Engineer: A tryptophan on a helix, with a cluster of leucines nearby, marks this site on a bacterial VRR-NUC domain-containing protein. The binder is an antibody Fv, numbered sequentially along each chain.

The target: MPGLERDATRWGRRTVTASRCPDDRISEKAFSQLVVDLAHLLGWSVYRTWLSVRSPAGFPDLVLAKPGRPLILAELKSERGRLSPAQEQWLAVLRQVPGIAVFVWRPSDWDAIVAVLQGVGDGAAP

The starting Fv: VH: DVQLVESGGGLVQPGGSLRLSCTVSGITFIFNVFTWVRQAPGKGLEYIGYIFSGSGTNYADSVKGRFTISKDTSKNTVYLQMNSLRAEDTAVYYCARLNIRRRAFDLWGQGTLVTVSS VL: DIQMTQSPSTLSASVGDRVTITCQSSQNIYDGNNLSWYQQKPGKAPKLLIYWASRLQSGVPSRFSGSGSGTEFTLTISSLQPDDFATYYCAGHDSGSGFTFGQGTKLEIK

Analyst: Every structure and binding outcome we discuss comes from a prediction model, and none is measured. Each round tests a mutation against the baseline, the best design so far.

Engineer: Light-chain N33 has no steady contact with the target. True or false: N to H at position 33 weakens predicted binding.

Analyst: True, it is predicted to weaken, so the baseline stays. The histidine finds no steady partner either. Light-chain Y30 now rests against target G43 and hydrogen-bonds to its backbone, but that gain doesn't explain the decline.

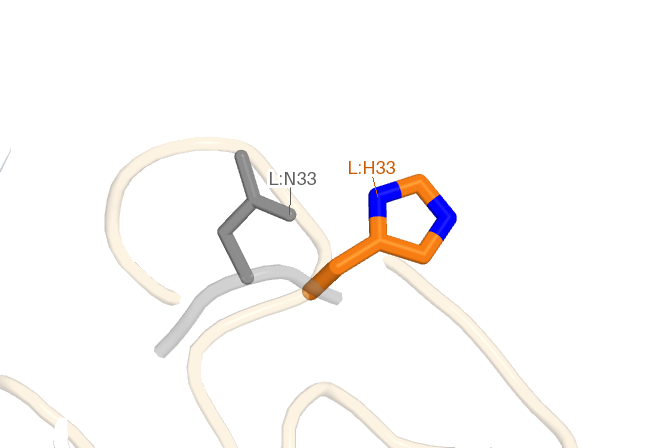
Light-chain N to H at position 33, with the old binder overlaid on the new pose, the old side chain gray and the new orange; target residues, blue in close-ups, are too distant to appear here. Only one of the repeated predictions is pictured each time, with dashes for its possible hydrogen bonds; the text counts only contacts that most of the models share.

Engineer: Heavy-chain R103 lies against target H40 and L41. With R to Y at position 103, would binding get stronger?

Analyst: No, it is predicted to be far weaker. The variant can't be placed reliably on the target, so its contacts are unknown. Perhaps a rigid ring can't follow the path of arginine's flexible chain.

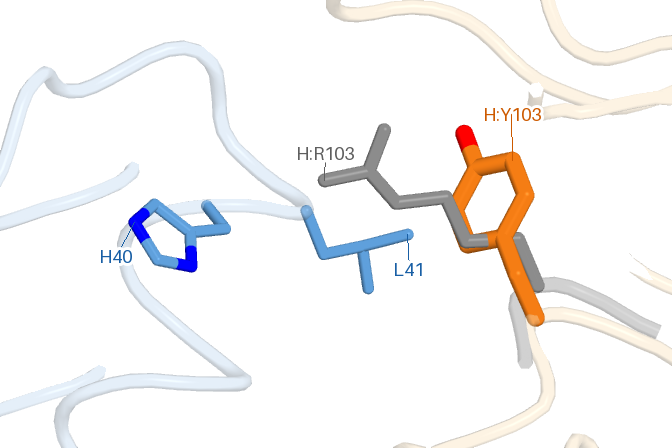
Heavy-chain R to Y at position 103, overlaid on the earlier pose beside target H40 and L41.

Engineer: Heavy-chain F52 touches target L38, L41, L42, V114 and Q118. I'm tempted to drop F to Y at position 52 from the panel. Would I miss a better binder?

Analyst: No, drop it; predicted binding declines. In a shifted pose, tyrosine loses target L38 and makes a backbone hydrogen bond to target W110, while heavy-chain S53 reaches target V114. The added hydroxyl may suit this greasy patch poorly.

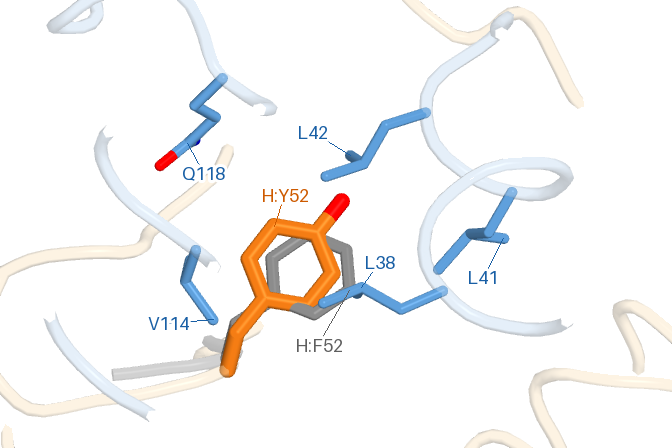
Heavy-chain F to Y at position 52, with target L38, L41, L42, V114 and Q118.

Engineer: Heavy-chain F31 sits against target D23, I26, L34 and W110. True or false: F to L at position 31 makes a weaker binder.

Analyst: True, modelled binding weakens. The pose moves, and leucine keeps only target L34 and W110. It is probably too small to span the surface the ring covers.

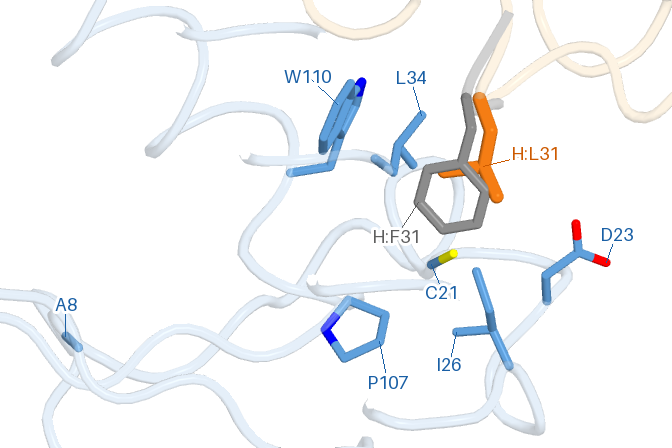
Heavy-chain F to L at position 31, with target residues including D23, I26, L34 and W110.

Engineer: Heavy-chain G56 just grazes target V114 and Q118. If the binder carried G to L at position 56, would it bind more strongly?

Analyst: No, expected binding falls sharply, and no dependable pose emerges. There may be no room for a side chain, or the loop may need a backbone shape that glycine adopts most easily.

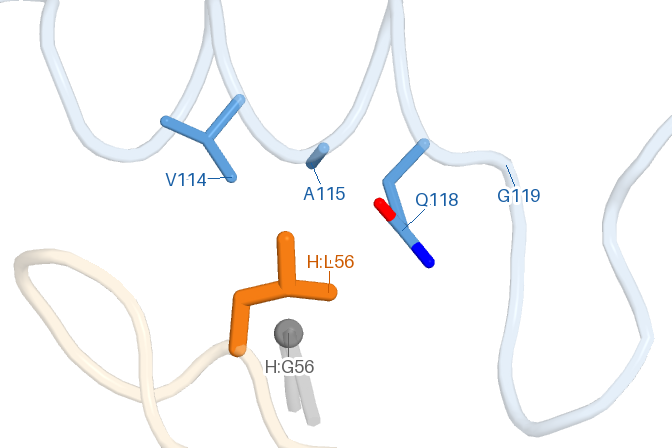
Heavy-chain G to L at position 56, with target V114, A115, Q118 and G119.

Engineer: Back to heavy-chain F52, on target L38, L41, L42, V114 and Q118. If I skip F to L at position 52, do I miss a better binder?

Analyst: Yes, keep it; it is predicted to bind better and becomes the baseline. Leucine retains target L38, L42 and V114, and its backbone hydrogen-bonds to target W110. Tyrosine makes that bond too, so the likelier advantage is a smaller nonpolar side chain fitting against these helices.

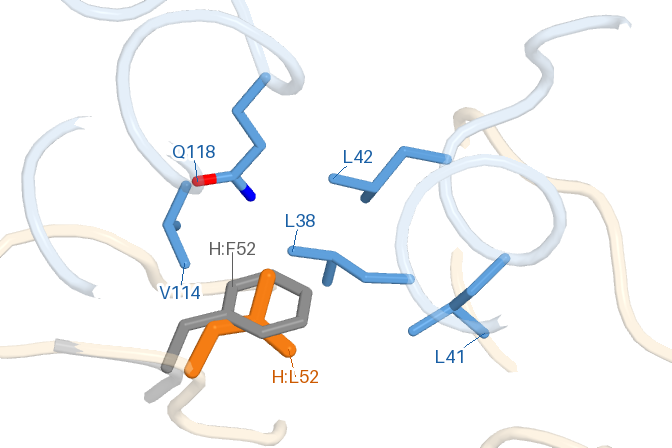
Heavy-chain F to L at position 52, with target L38, L41, L42, V114 and Q118.

Engineer: Heavy-chain V33 makes no lasting contact with the target. True or false: V to F at position 33 weakens binding.

Analyst: False, predicted binding strengthens, and this joins heavy-chain L52 in the baseline. The ring reaches target L34 and W110, probably filling hydrophobic space that valine leaves empty. Meanwhile, heavy-chain L52 trades target L38 for L41, and heavy-chain L98 lets go of target L41.

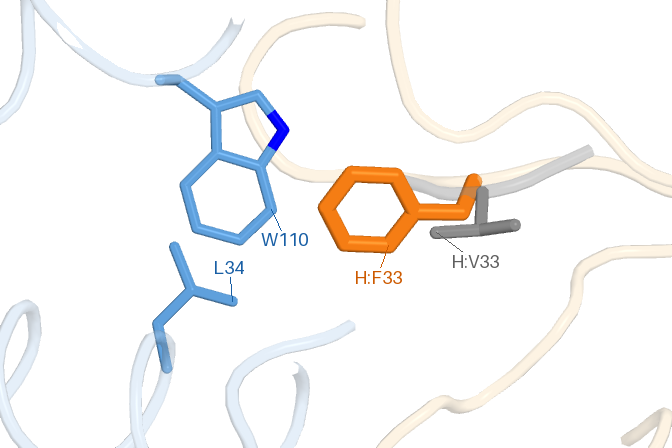
Heavy-chain V to F at position 33, with the old binder overlaid on the new pose beside target L34 and W110.

Engineer: In this baseline, heavy-chain F31 touches target W11, I26, L34, P107 and W110. Would F to Y at position 31 strengthen binding?

Analyst: No, computed binding stays about the same, so phenylalanine remains. The pose shifts, and tyrosine keeps only target W11 and I26. Given leucine's result, an aromatic ring may be what matters, though the contacts don't explain why these losses cost so little.

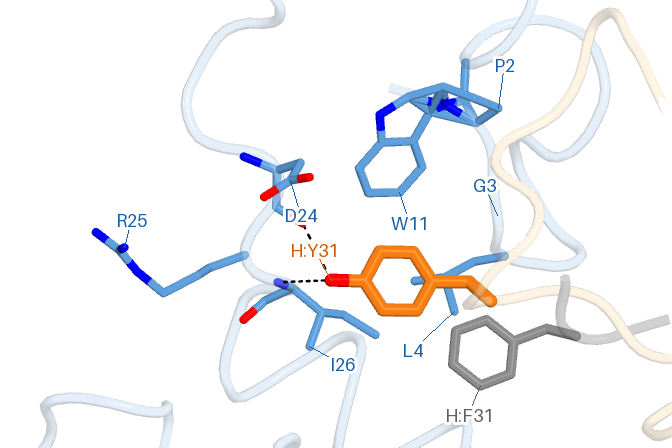
Heavy-chain F to Y at position 31, with target residues including W11, D24, R25 and I26.

Engineer: Heavy-chain S53 rests on target D111 and V114. I'm inclined to leave out S to Y at position 53. Would that cost me a better binder?

Analyst: No, leave it out; predicted binding drops. Tyrosine touches target W110 and D111 but loses target V114 as the pose changes. Its bulk may push the loop away from a spot where serine fits.

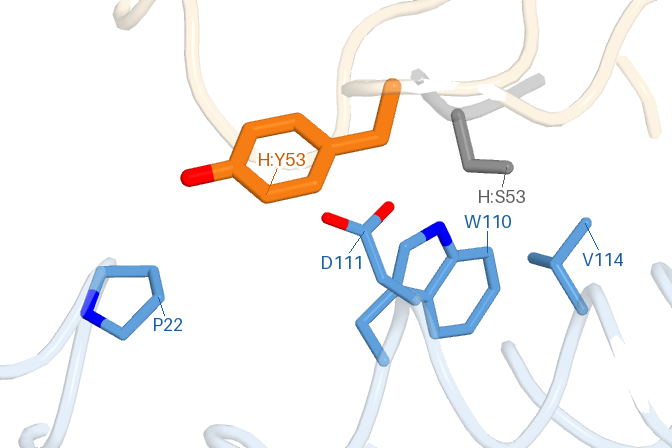
Heavy-chain S to Y at position 53, with target P22, W110, D111 and V114.

Engineer: Heavy-chain R101 lies along target Q33 and D37. True or false: R to E at position 101 makes a weaker binder.

Analyst: False; predicted binding barely moves, and the baseline stands. In an altered pose, glutamate touches target D37 despite their like charges. The starting design's salt bridge to that aspartate is already absent from the baseline, which may be why reversing the charge is tolerated.

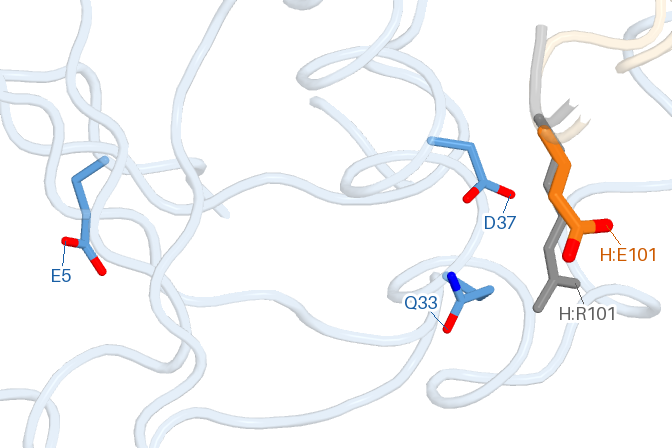
Heavy-chain R to E at position 101, with target E5, Q33 and D37.

Engineer: Heavy-chain G56 still only brushes target V114 and Q118. With G to A at position 56, would binding get stronger?

Analyst: No, it is predicted to weaken greatly. Alanine meets target Q118, but the pose shifts. Heavy-chain F31 loses target P107, and heavy-chain L52 loses its backbone bond to target W110. Even a methyl group seems enough to disturb the wider interface.

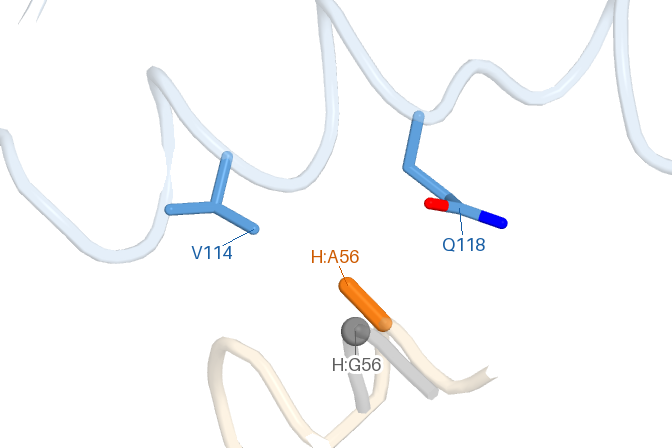
Heavy-chain G to A at position 56, with target V114 and Q118.

Engineer: Heavy-chain L52 contacts target L41, L42 and V114, with that backbone bond to target W110. Would dropping L to Y at position 52 mean missing a better binder?

Analyst: No, drop it; modelled binding declines. Tyrosine lies on target V114, A115 and Q118, away from the leucines. In the new pose, heavy-chain F33 swaps target L34 for L38 and V114, and heavy-chain K71 forms a salt bridge with target D111. However, heavy-chain S53 loses target V114, and heavy-chain T57 loses its backbone bond to target Q118. Again, the larger, more polar ring seems a poor fit.

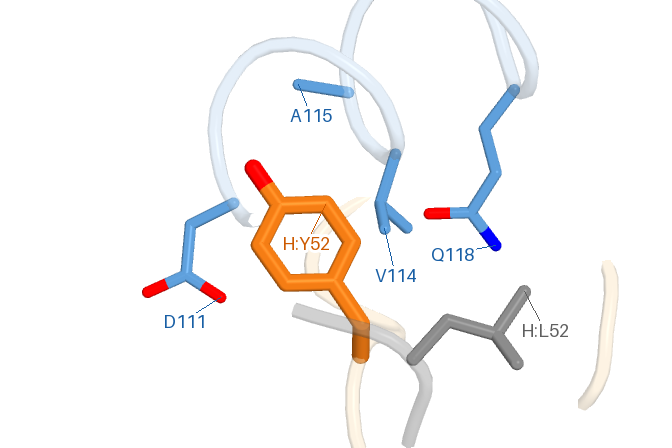
Heavy-chain L to Y at position 52, with the old binder overlaid on the new pose beside target D111, V114, A115 and Q118.

Engineer: Heavy-chain N32 has no consistent target partner. True or false: N to L at position 32 weakens binding.

Analyst: False; expected binding hardly changes, and asparagine stays. Leucine also lacks a steady contact, while the pose moves and heavy-chain L52 loses target L42. A hydrophobic side chain presumably adds little without a surface to cover.

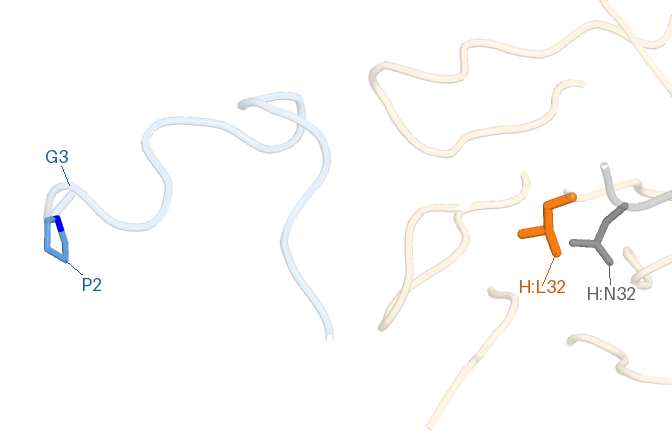
Heavy-chain N to L at position 32, with target P2 and G3.

Engineer: Heavy-chain F33 presses against target L34 and W110. If the binder carried F to L at position 33, would it bind more tightly?

Analyst: No, predicted binding is much weaker. Leucine merely skims target L41 in a shifted pose. Heavy-chain L52 loses target L41 and its bond to target W110, and heavy-chain S53 loses target D111. With valine also falling short, this position appears to need the ring's reach and flat face.

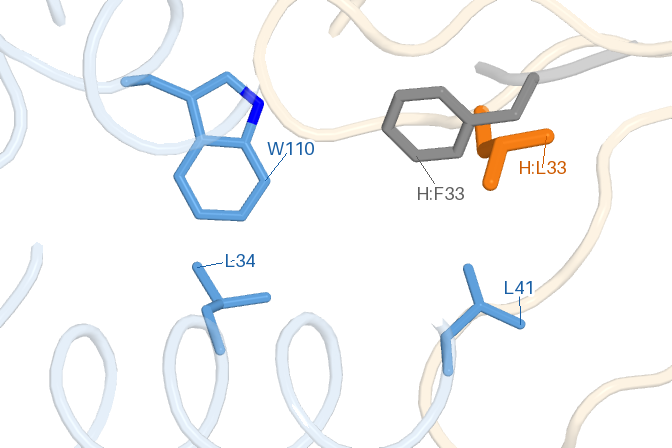
Heavy-chain F to L at position 33, with target L34, L41 and W110.

Engineer: Heavy-chain R101 still touches target Q33 and D37. I'm tempted to omit R to Y at position 101. Would I miss a better binder?

Analyst: No, it is predicted to bind about the same, so arginine stays. The pose shifts, and tyrosine touches target R6, D7 and D37, hydrogen-bonding to that R6. Heavy-chain R97 reaches target T9, and heavy-chain R102 forms a salt bridge with target D7. These polar gains may only repay the cost of displacing water.

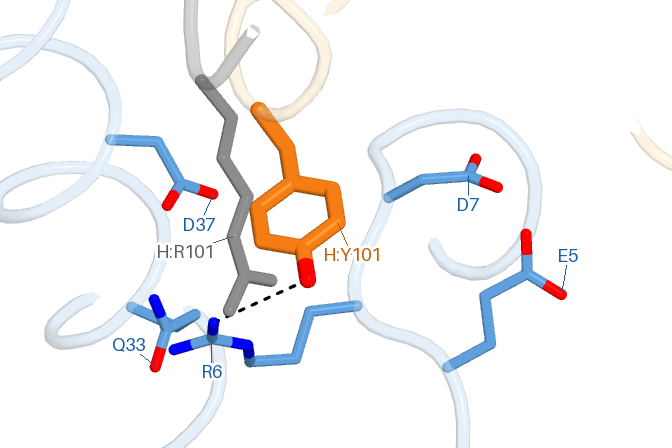
Heavy-chain R to Y at position 101, with target E5, R6, D7, Q33 and D37.

Engineer: This round concerns heavy-chain G56, in glancing contact with target V114 and Q118. True or false: G to S at position 56 makes a weaker binder.

Analyst: True, it is predicted to be far weaker, and glycine stays. Serine rests against target V114, which doesn't itself explain the loss. Since leucine, alanine and serine all fare badly, tight space or backbone geometry is a likelier cause than polarity.

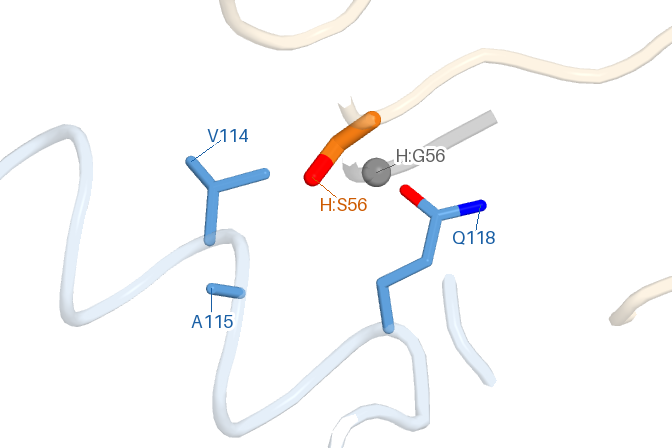
Heavy-chain G to S at position 56, with target V114, A115 and Q118.

Engineer: Which design comes out best overall?

Analyst: The one with two heavy-chain mutations, F to L at position 52 and V to F at position 33. It is predicted to bind far better than the start, and its interface is modelled with confidence.

Its sequence: VH: DVQLVESGGGLVQPGGSLRLSCTVSGITFIFNFFTWVRQAPGKGLEYIGYILSGSGTNYADSVKGRFTISKDTSKNTVYLQMNSLRAEDTAVYYCARLNIRRRAFDLWGQGTLVTVSS VL: DIQMTQSPSTLSASVGDRVTITCQSSQNIYDGNNLSWYQQKPGKAPKLLIYWASRLQSGVPSRFSGSGSGTEFTLTISSLQPDDFATYYCAGHDSGSGFTFGQGTKLEIK

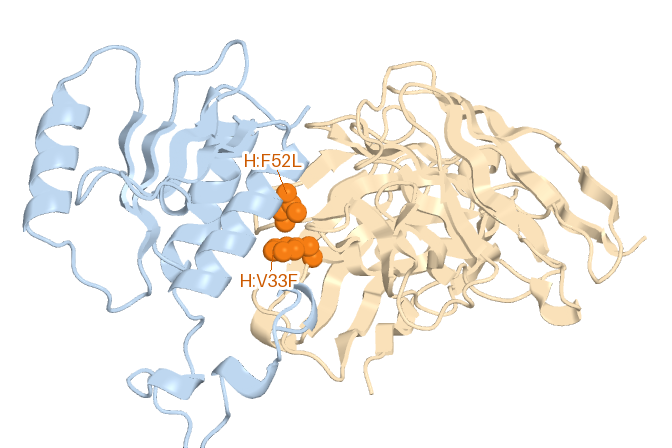
The whole final complex, with the target pale blue, the binder pale orange, and the mutated heavy-chain F33 and L52 side chains as orange spheres.

Engineer: So what does this target want from a binder?

Analyst: The predictions favor hydrophobic side chains sized to each spot. Phenylalanines at heavy-chain positions 31 and 33 cover target L34 and W110, with tyrosine tolerated at 31. Leucine at heavy-chain position 52 fits target L41, L42 and V114. That loop does best with a small serine at 53 and glycine at 56, beside the backbone bond from heavy-chain T57 to target Q118.

Target L41 is another hub, touched by heavy-chain I100 and R103 and light-chain H93, with its backbone hydrogen-bonded to light-chain H93 and G96. Heavy-chain positions 32 and 101 accept the mutations tried without benefit.

On the heavy chain, the predictions argue most strongly against replacing glycine at 56, using leucine at 33, or putting tyrosine at 103. They also disfavor leucine at heavy-chain 31, tyrosine at heavy-chain 52 or 53, and histidine at light-chain 33.